Biochemist: The target is the regulatory protein RecX from Candidatus Amoebophilus, possibly just one domain of it: MRSSETYLIAKQKLSDYCSYQERSKAEVLSKLQTYKNLSPAEVEQIIQELIAENFLNEKRYIAAFVHGKFSIKKWGKLKIHHVLTSKHIASQLIQQALSEIPDEVYQQTIQDLIQKKLATLKTPINAAIQKKVVNYLLQKGYEYELIRENLQAILQQEKL

The starting binder is an antibody Fv: VH: EVQLQESGPGLAKPSQTLSLTCSVTGSSVTSGFWNWIRKFPGNKLEYMGYISSSGITYYNPSLKSQISITRDTSKNHYYLQLNSVTTEDTATYYCARRTTAFPNFGVWGTGTTVTVSS VL: DIVLTQSPASLPVSLGQRATISCRASKSLTVDIFSLLHWYQQKPGQPPKPLIYLAKYLDSGVPARFSGSGSGTDFTLNIHPVEEEDAATYYCQHSLTDPKTFGGGTKLEIK

Modelled complex:
Amino acid sequence: MRSSETYLIAKQKLSDYCSYQERSKAEVLSKLQTYKNLSPAEVEQIIQELIAENFLNEKRYIAAFVHGKFSIKKWGKLKIHHVLTSKHIASQLIQQALSEIPDEVYQQTIQDLIQKKLATLKTPINAAIQKKVVNYLLQKGYEYELIRENLQAILQQEKL
Amino acid sequence: EVQLQESGPGLAKPSQTLSLTCSVTGSSVTSGFWNWIRKFPGNKLEYMGYISSSGITYYNPSLKSQISITRDTSKNHYYLQLNSVTTEDTATYYCARRTTAFPNFGVWGTGTTVTVSS
Amino acid sequence: DIVLTQSPASLPVSLGQRATISCRASKSLTVDIFSLLHWYQQKPGQPPKPLIYLAKYLDSGVPARFSGSGSGTDFTLNIHPVEEEDAATYYCQHSLTDPKTFGGGTKLEIK
């Protein structure tokens, strides 16, 4: 297969790849490297064309990732941050995307998770049960201070 | 750009109350976690406590009822008060900011040294 | 309180060599896939500067010659190659629970 034919085939396949779901630049690069007949210059040119044609947009990828992990999977910001960093996303872009989660929504999500976890555990609520709730939310990637503050607020309400 | 600057007396006598101010620019004290940390002679660091964006405080149990952290949102300042100081409270005091986006202390003040001696 | 034990306390290193700094926690700092252990660099007359967060990720503007590794109770900061500007005291710090604590520090000296 000629190099120019490989270029056109790769370009079309990567356009389809990006159309199926949002992709990071790293994912696109990894896919392109499976094509043996592409020079590094041709790989970079295909990536630039995908960006120019709006098939590839890193901010769109990050927004979709944050929505899926926070709104659906209920991951906390620490876990979302960790995973995006492992995907070579720049720290400034991660910080911008996470800051777009409204504080009220984030706090409400923590409260809902605490209440659901407490409902699955036996009463009464003692120090051991509080530890289990804290560990559960820590494992979902929520910040310790927010967990503690929201747990204490919920415990105050139950005294009333 | 977020900047923090401590100010304080430089010198204090044993049994006095130490009062420090952290002046904050580039962010509101109603956003994030606003901390106090001190460094002793001998270079040991001790976490002291915070005031949160909602005004909730946390104090290191080692400081018990000696410590109070407050804020003035109109001046965009937060404060450390340490009661009944001893020579063991001689240290450089830092204010530091943490946000929910990062788990570490991302921005520190330049520090203010307080010597407690009779 | 979680105790963080750094070693060595003092580390003389020649320019261009590798510096290895250890931090050992009295309790596991690992939750799920990440470790709540952070590193700071402090030069004389300056505040601590963030260096590495979550055991292994470089803070903004930190050169690639710095790296962090470890999990559970054992963590390592590596500097390779060591440069003149790396002379400083290095601290580990955990954020797993309250109170947050710091290691005792490691003073890196260029010999």
């Amino acid at each position: 297969m000629r190099s120019s034919e490989t270029y056109l085939i790769a370009k079309q396949k990567l356009s389809d790849y990006c159309s199926y779901q949002e992709r990071s630049k790293a994912e696109v690069l990894s896919k392109l490297q499976t094509y043996k007949n592409l020079s590094p210059a041709e790989v970079e040119q295909i990536i630039q064309e995908l960006i120019a044609e709006n098939f590839l947009n890193e901010k769109r990828y990050i927004a979709a990732f944050v929505h899926g992990k926070f709104s659906i999977k209920k991951w906390g910001k620490l876990k979302i941050h960790h995973v995006l960093t492992s995907k070579h996303i720049a720290s400034q872009l991660i910080q911008q995307a996470l800051s777009e989660i409204p504080d009220e929504v984030y706090q409400q999500t923590i409260q809902d998770l605490i209440q659901k976890k407490l409902a699955t555990l036996k009463t009464p609520i003692n120090a051991a049960i509080q530890k289990k709730v804290v560990n559960y939310l820590l494992q979902k990637g929520y910040e310790y201070e927010l967990i503690r503050e929201n747990l204490q607020a919920i415990l105050q309400q139950e005294k009333l | 750009e977020v900047q923090l600057q401590e100010s304080g007396p430089g010198l204090a006598k044993p049994s006095q109350t130490l009062s420090l101010t952290c002046s904050v620019t580039g962010s509101s004290v109603t956003s994030g976690f606003w901390n106090w940390i001190r460094k002793f002679p001998g270079n040991k660091l001790e976490y002291m406590g915070y005031i949160s964006s909602s005004g909730i405080t946390y104090y290191n149990p080692s400081l018990k009822s000696q410590i109070s952290i407050t804020r003035d949102t109109s001046k965009n300042h937060y404060y450390l008060q340490l009661n009944s100081v001893t020579t063991e409270d001689t240290a450089t005091y830092y204010c530091a900011r943490r946000t929910t986006a990062f788990p570490n202390f991302g921005v520190w003040g330049t520090g203010t040294t307080v010597t407690v001696s009779s | 309180d979680i105790v963080l034990t750094q070693s060595p306390a003092s580390l003389p290193v020649s320019l261009g060599q590798r510096a290895t700094i250890s931090c050992r926690a009295s309790k596991s700092l690992t939750v799920d896939i990440f470790s709540l252990l952070h590193w700071y660099q402090q030069k004389p007359g300056q505040p601590p500067k963030p260096l590495i967060y979550l055991a292994k990720y470089l803070d903004s503007g930190v050169p690639a010659r710095f790296s962090g590794s470890g999990s559970g109770t054992d963590f390592t900061l590596n500097i390779h190659p060591v440069e003149e500007e790396d002379a400083a005291t290095y601290y580990c710090q955990h954020s797993l629970t309250d109170p947050k604590t710091f290691g005792g520090g490691t003073k890196l000296e260029i010999k």

How does it sit on RecX, with each chain numbered sequentially?

Structural biologist: The structures and outcomes here all come from computation, and none has been checked by experiment. The light chain covers the target helix carrying Lys79, His81 and His82, and also reaches target Leu138 and Tyr144. Heavy CDR2 lies against target Arg148 and Glu149, while heavy CDR3 extends to target Lys77, His81 and Gln95. Heavy Arg98 and light Lys100 both form salt bridges with target Glu145.

Biochemist: The first round changes light aspartate 32 to tyrosine, in CDR1. The aspartate forms a salt bridge with target Lys79. What happens?

Structural biologist: The predicted effect is strongly negative, so the parent sequence stays. No reliable pose emerges, but a bulky neutral ring cannot replace the charge pair, which is probably an anchor.

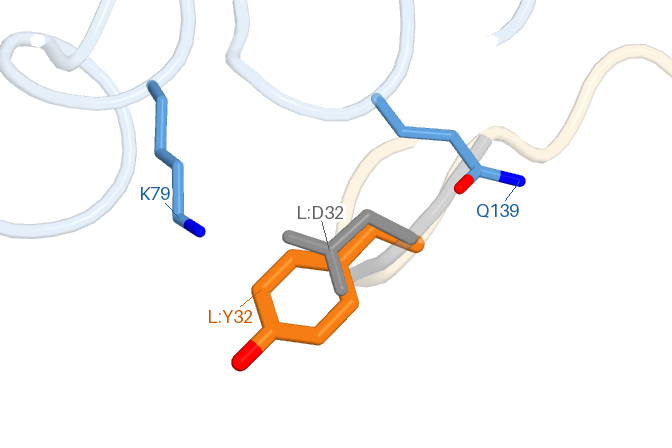
Light aspartate 32 to tyrosine, with the old side chain gray, the new one orange, and target Lys79 and Gln139 blue. Each close-up shows one of several predicted models, with close polar atoms joined by dashes; the text goes by what most predictions agree on, which may be fewer bonds.

Biochemist: Light Asp98, in CDR3, rests on target Tyr144 and pairs with target Arg148, close to the like charge of target Glu145. What about light aspartate 98 to glutamate?

Structural biologist: That is predicted to weaken binding and is dropped. Glutamate still touches target Tyr144 but loses the salt bridge. It seems to keep the repulsion from target Glu145 without the compensating attraction.

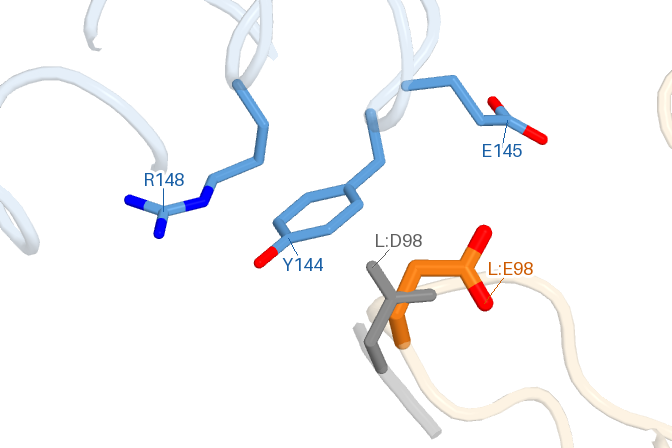
Light aspartate 98 to glutamate, beside target Tyr144, Glu145 and Arg148.

Biochemist: And light aspartate 98 to tyrosine, among those same neighbors?

Structural biologist: Predicted binding weakens greatly, and the parent sequence stands. The complex cannot be placed with confidence, so contacts offer no explanation. The large, rigid ring may simply not fit.

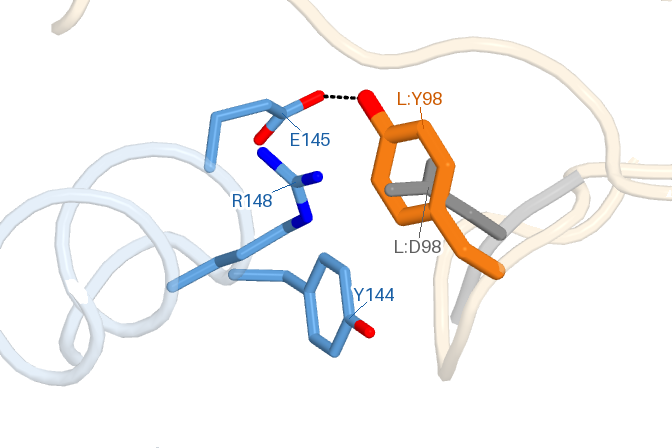
Light aspartate 98 to tyrosine, with target Tyr144, Glu145 and Arg148.

Biochemist: In CDR1, light Val31 lies against target Leu138 and Gln139. How does light valine 31 to aspartate fare?

Structural biologist: It has a large negative predicted effect, so valine stays. The pose is too uncertain to read, though pressing a charge against a leucine would plausibly strip away its water with nothing in return.

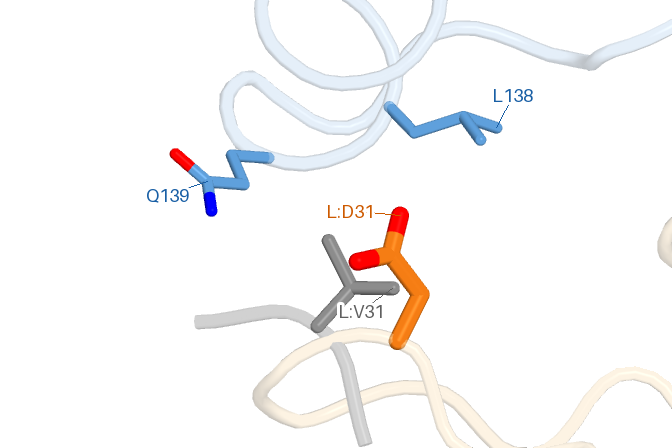
Light valine 31 to aspartate, near target Leu138 and Gln139.

Biochemist: Next is light aspartate 98 to leucine, again replacing the residue that touches target Tyr144 and pairs with target Arg148.

Structural biologist: This is predicted to strengthen binding, and it becomes the parent sequence. Leucine packs against target Tyr144, and light Asp32 gains a backbone hydrogen bond with target Gln139. Removing the negative charge near target Glu145 apparently outweighs losing the salt bridge. Tyrosine also removes that charge, so leucine's size and shape probably matter too.

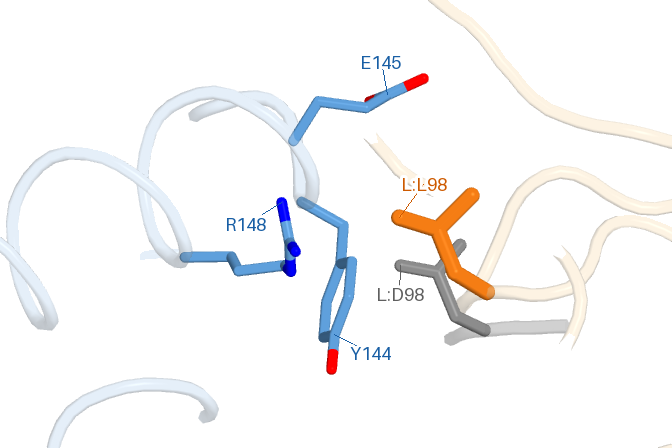
Light aspartate 98 to leucine, alongside target Tyr144, Glu145 and Arg148.

Biochemist: Heavy Ser54, in CDR2, only grazes target Glu149. What does heavy serine 54 to arginine do?

Structural biologist: The predicted effect is positive, and the substitution joins light Leu98 in the parent sequence. Arginine hydrogen bonds to target Asn150, so its length likely reaches a polar partner that serine cannot.

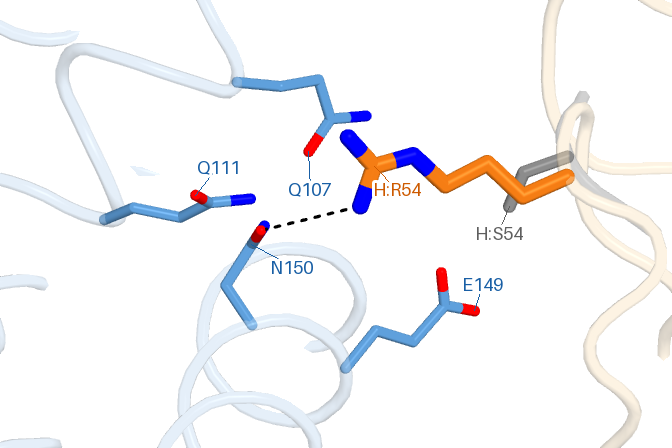
Heavy serine 54 to arginine, with target Gln107, Gln111, Glu149 and Asn150.

Biochemist: In the same loop, heavy Tyr58 leans on target Arg148. What follows from heavy tyrosine 58 to threonine?

Structural biologist: Binding is predicted to weaken, so tyrosine remains. Threonine makes no lasting target contact, and heavy Tyr50 loses its hydrogen bond to target Arg148. The ring may hold that arginine in position.

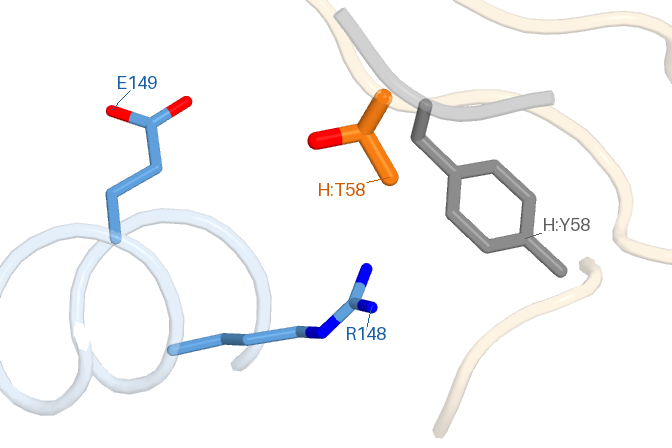
Heavy tyrosine 58 to threonine, shown with target Arg148 and Glu149.

Biochemist: Heavy Tyr50 itself packs against target Glu145 and Glu149, and hydrogen bonds to target Arg148 and Glu149. What about heavy tyrosine 50 to arginine?

Structural biologist: The predicted effect is negative, and it is not kept. Arginine forms salt bridges with both glutamates, and heavy Arg98 and Thr100 gain contacts. However, the tyrosine's hydrogen bond to target Arg148 goes, heavy Tyr58 leaves that arginine, heavy Ala101 loses its backbone bond with target His81, and light Val31 leaves target Gln139. The interface appears to shift, costing more than the new charge pairs return.

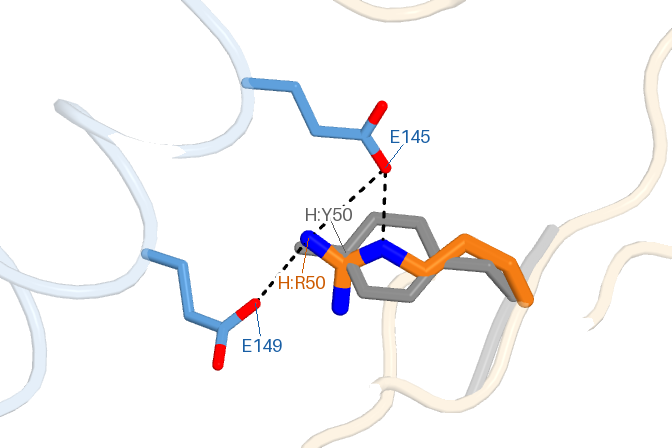
Heavy tyrosine 50 to arginine near target Glu145 and Glu149, with the old binder overlaid on the new pose.

Biochemist: This round takes heavy threonine 100 to tyrosine, in CDR3. The threonine hydrogen bonds to target Lys77 and touches target Leu146.

Structural biologist: It is predicted to weaken binding, leaving the parent sequence unchanged. Tyrosine keeps the leucine contact but loses the hydrogen bond, which is the likely cost.

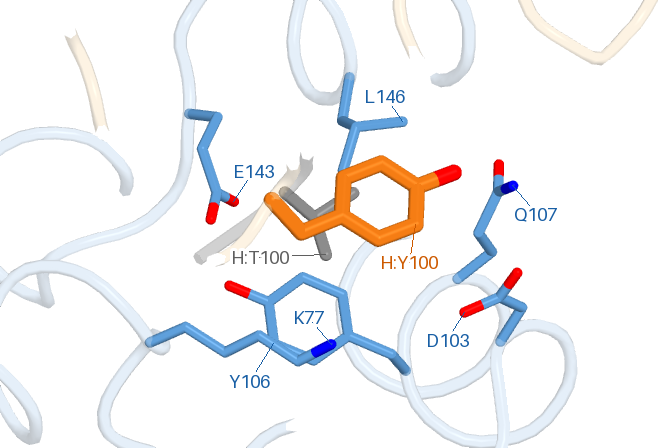
Heavy threonine 100 to tyrosine, among target residues including Lys77, Glu143 and Leu146.

Biochemist: What of heavy threonine 57 to isoleucine? That CDR2 threonine just brushes target Arg148.

Structural biologist: The predicted effect is about neutral, and threonine stays. Isoleucine makes equally little contact, so this side chain probably contributes little.

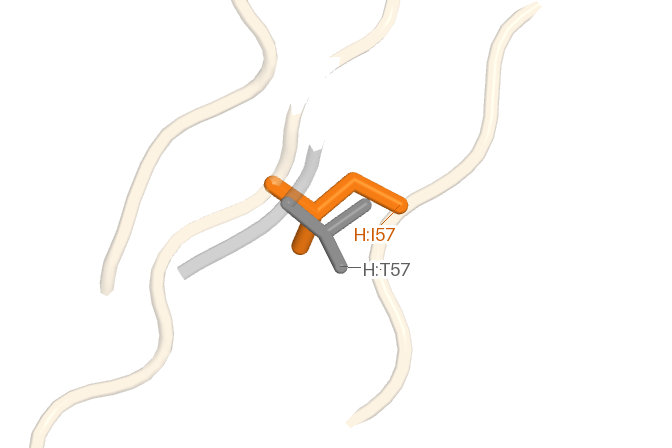
Heavy threonine 57 to isoleucine, with no target residue near enough to draw.

Biochemist: Heavy Arg98, in CDR3, has that salt bridge with target Glu145. How does heavy arginine 98 to asparagine turn out?

Structural biologist: Predicted binding is essentially unchanged, so the parent sequence keeps arginine. Asparagine hardly reaches target Glu145, while heavy Thr100 gains contact with target Glu143. The bridge may be dispensable because light Lys100 also pairs with target Glu145.

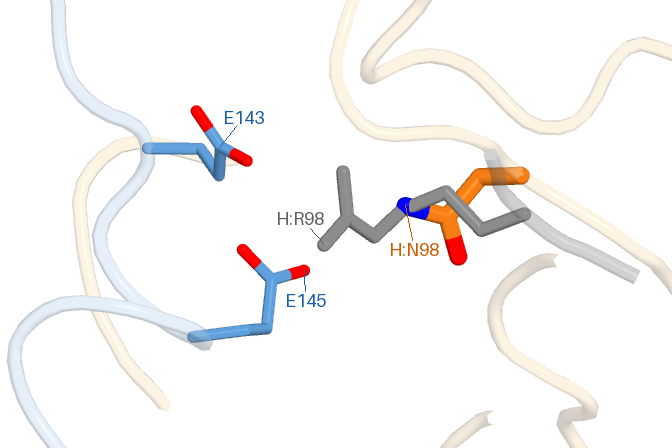
Heavy arginine 98 to asparagine, with target Glu143 and Glu145.

Biochemist: Back at the ring resting on target Arg148, what about heavy tyrosine 58 to glutamine?

Structural biologist: Its predicted effect is negative, and it is set aside. Glutamine only skims target Glu145, Arg148 and Glu149, and heavy Tyr50 again loses its bond to target Arg148. Both replacements suggest that the arginine needs the ring's broad face for support.

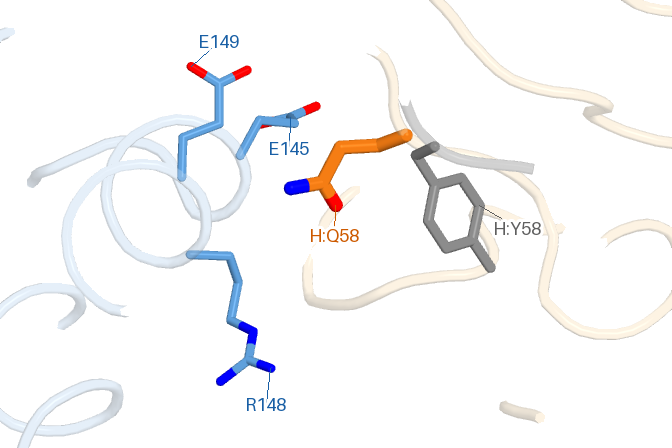
Heavy tyrosine 58 to glutamine, near target Glu145, Arg148 and Glu149.

Biochemist: Light Thr97, in CDR3, sits against target Tyr144. What comes of light threonine 97 to isoleucine?

Structural biologist: There is little predicted difference, and threonine is retained. Isoleucine touches the same tyrosine. Heavy Phe102 gains contact with target Ser91, while heavy Ser52 loses a hydrogen bond to target Glu149. Either branched side chain seems to serve.

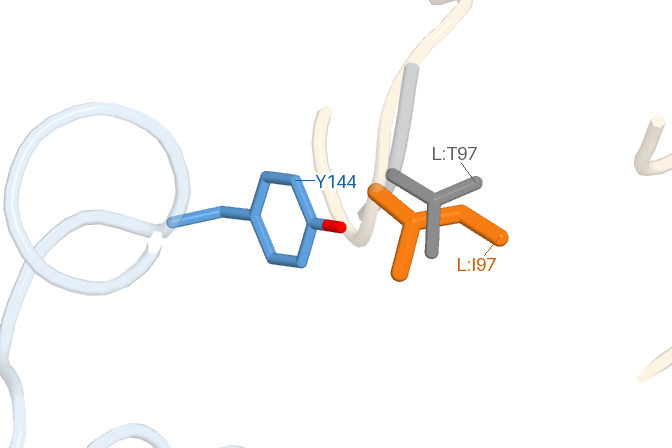
Light threonine 97 to isoleucine, beside target Tyr144.

Biochemist: Heavy Phe102, in CDR3, packs against target His81 and Gln95. And heavy phenylalanine 102 to histidine?

Structural biologist: That substitution is predicted to strengthen binding and is carried forward. Histidine hydrogen bonds to both residues and still packs against target Gln95. Heavy Thr100 now touches target Glu143, light Leu36 meets target Leu78, and light Tyr53 hydrogen bonds to target Thr85. Heavy Ser52 and Ala101 lose hydrogen bonds, and heavy Pro103 leaves target Leu78. A polar ring probably suits these polar partners better, although the surrounding adjustments may contribute.

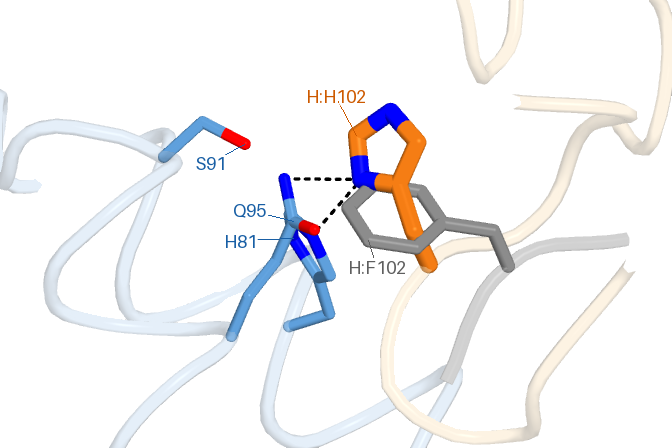
Heavy phenylalanine 102 to histidine, with target His81, Ser91 and Gln95.

Biochemist: Which design is best overall?

Structural biologist: The one combining light Leu98, heavy Arg54 and heavy His102: VH: EVQLQESGPGLAKPSQTLSLTCSVTGSSVTSGFWNWIRKFPGNKLEYMGYISSRGITYYNPSLKSQISITRDTSKNHYYLQLNSVTTEDTATYYCARRTTAHPNFGVWGTGTTVTVSS VL: DIVLTQSPASLPVSLGQRATISCRASKSLTVDIFSLLHWYQQKPGQPPKPLIYLAKYLDSGVPARFSGSGSGTDFTLNIHPVEEEDAATYYCQHSLTLPKTFGGGTKLEIK

Together, these substitutions are predicted to strengthen binding greatly over the start, and the interface is modelled with confidence. Here heavy Arg54 hydrogen bonds to target Gln107 instead of Asn150, so its exact partner is uncertain.

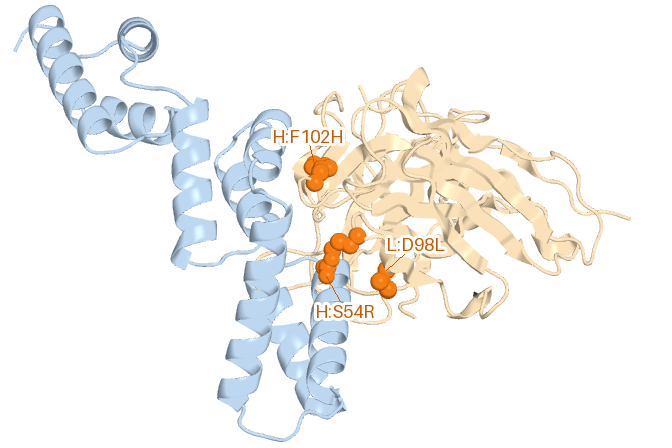
The whole final complex, with the target pale blue, the binder pale orange, and side chains that differ from the start as orange spheres.

Biochemist: So what does this target want from a binder?

Structural biologist: In the light chain, the predictions favor aspartate at 32 facing target Lys79, a small nonpolar residue at 31 against target Leu138, and a medium aliphatic one at 98 on target Tyr144. In the heavy chain, they favor tyrosines at 50 and 58 around target Arg148, a long hydrogen bond donor at 54, a compact hydroxyl side chain at 100 for target Lys77, and a polar ring at 102 for target His81 and Gln95. Heavy 57, heavy 98 and light 97 each tolerate the one substitution tried.

The predictions disfavor acids at light 31 and 98, and bulky tyrosines at light 32, light 98 and heavy 100. They also argue against giving up the heavy CDR2 tyrosines, even in exchange for new salt bridges.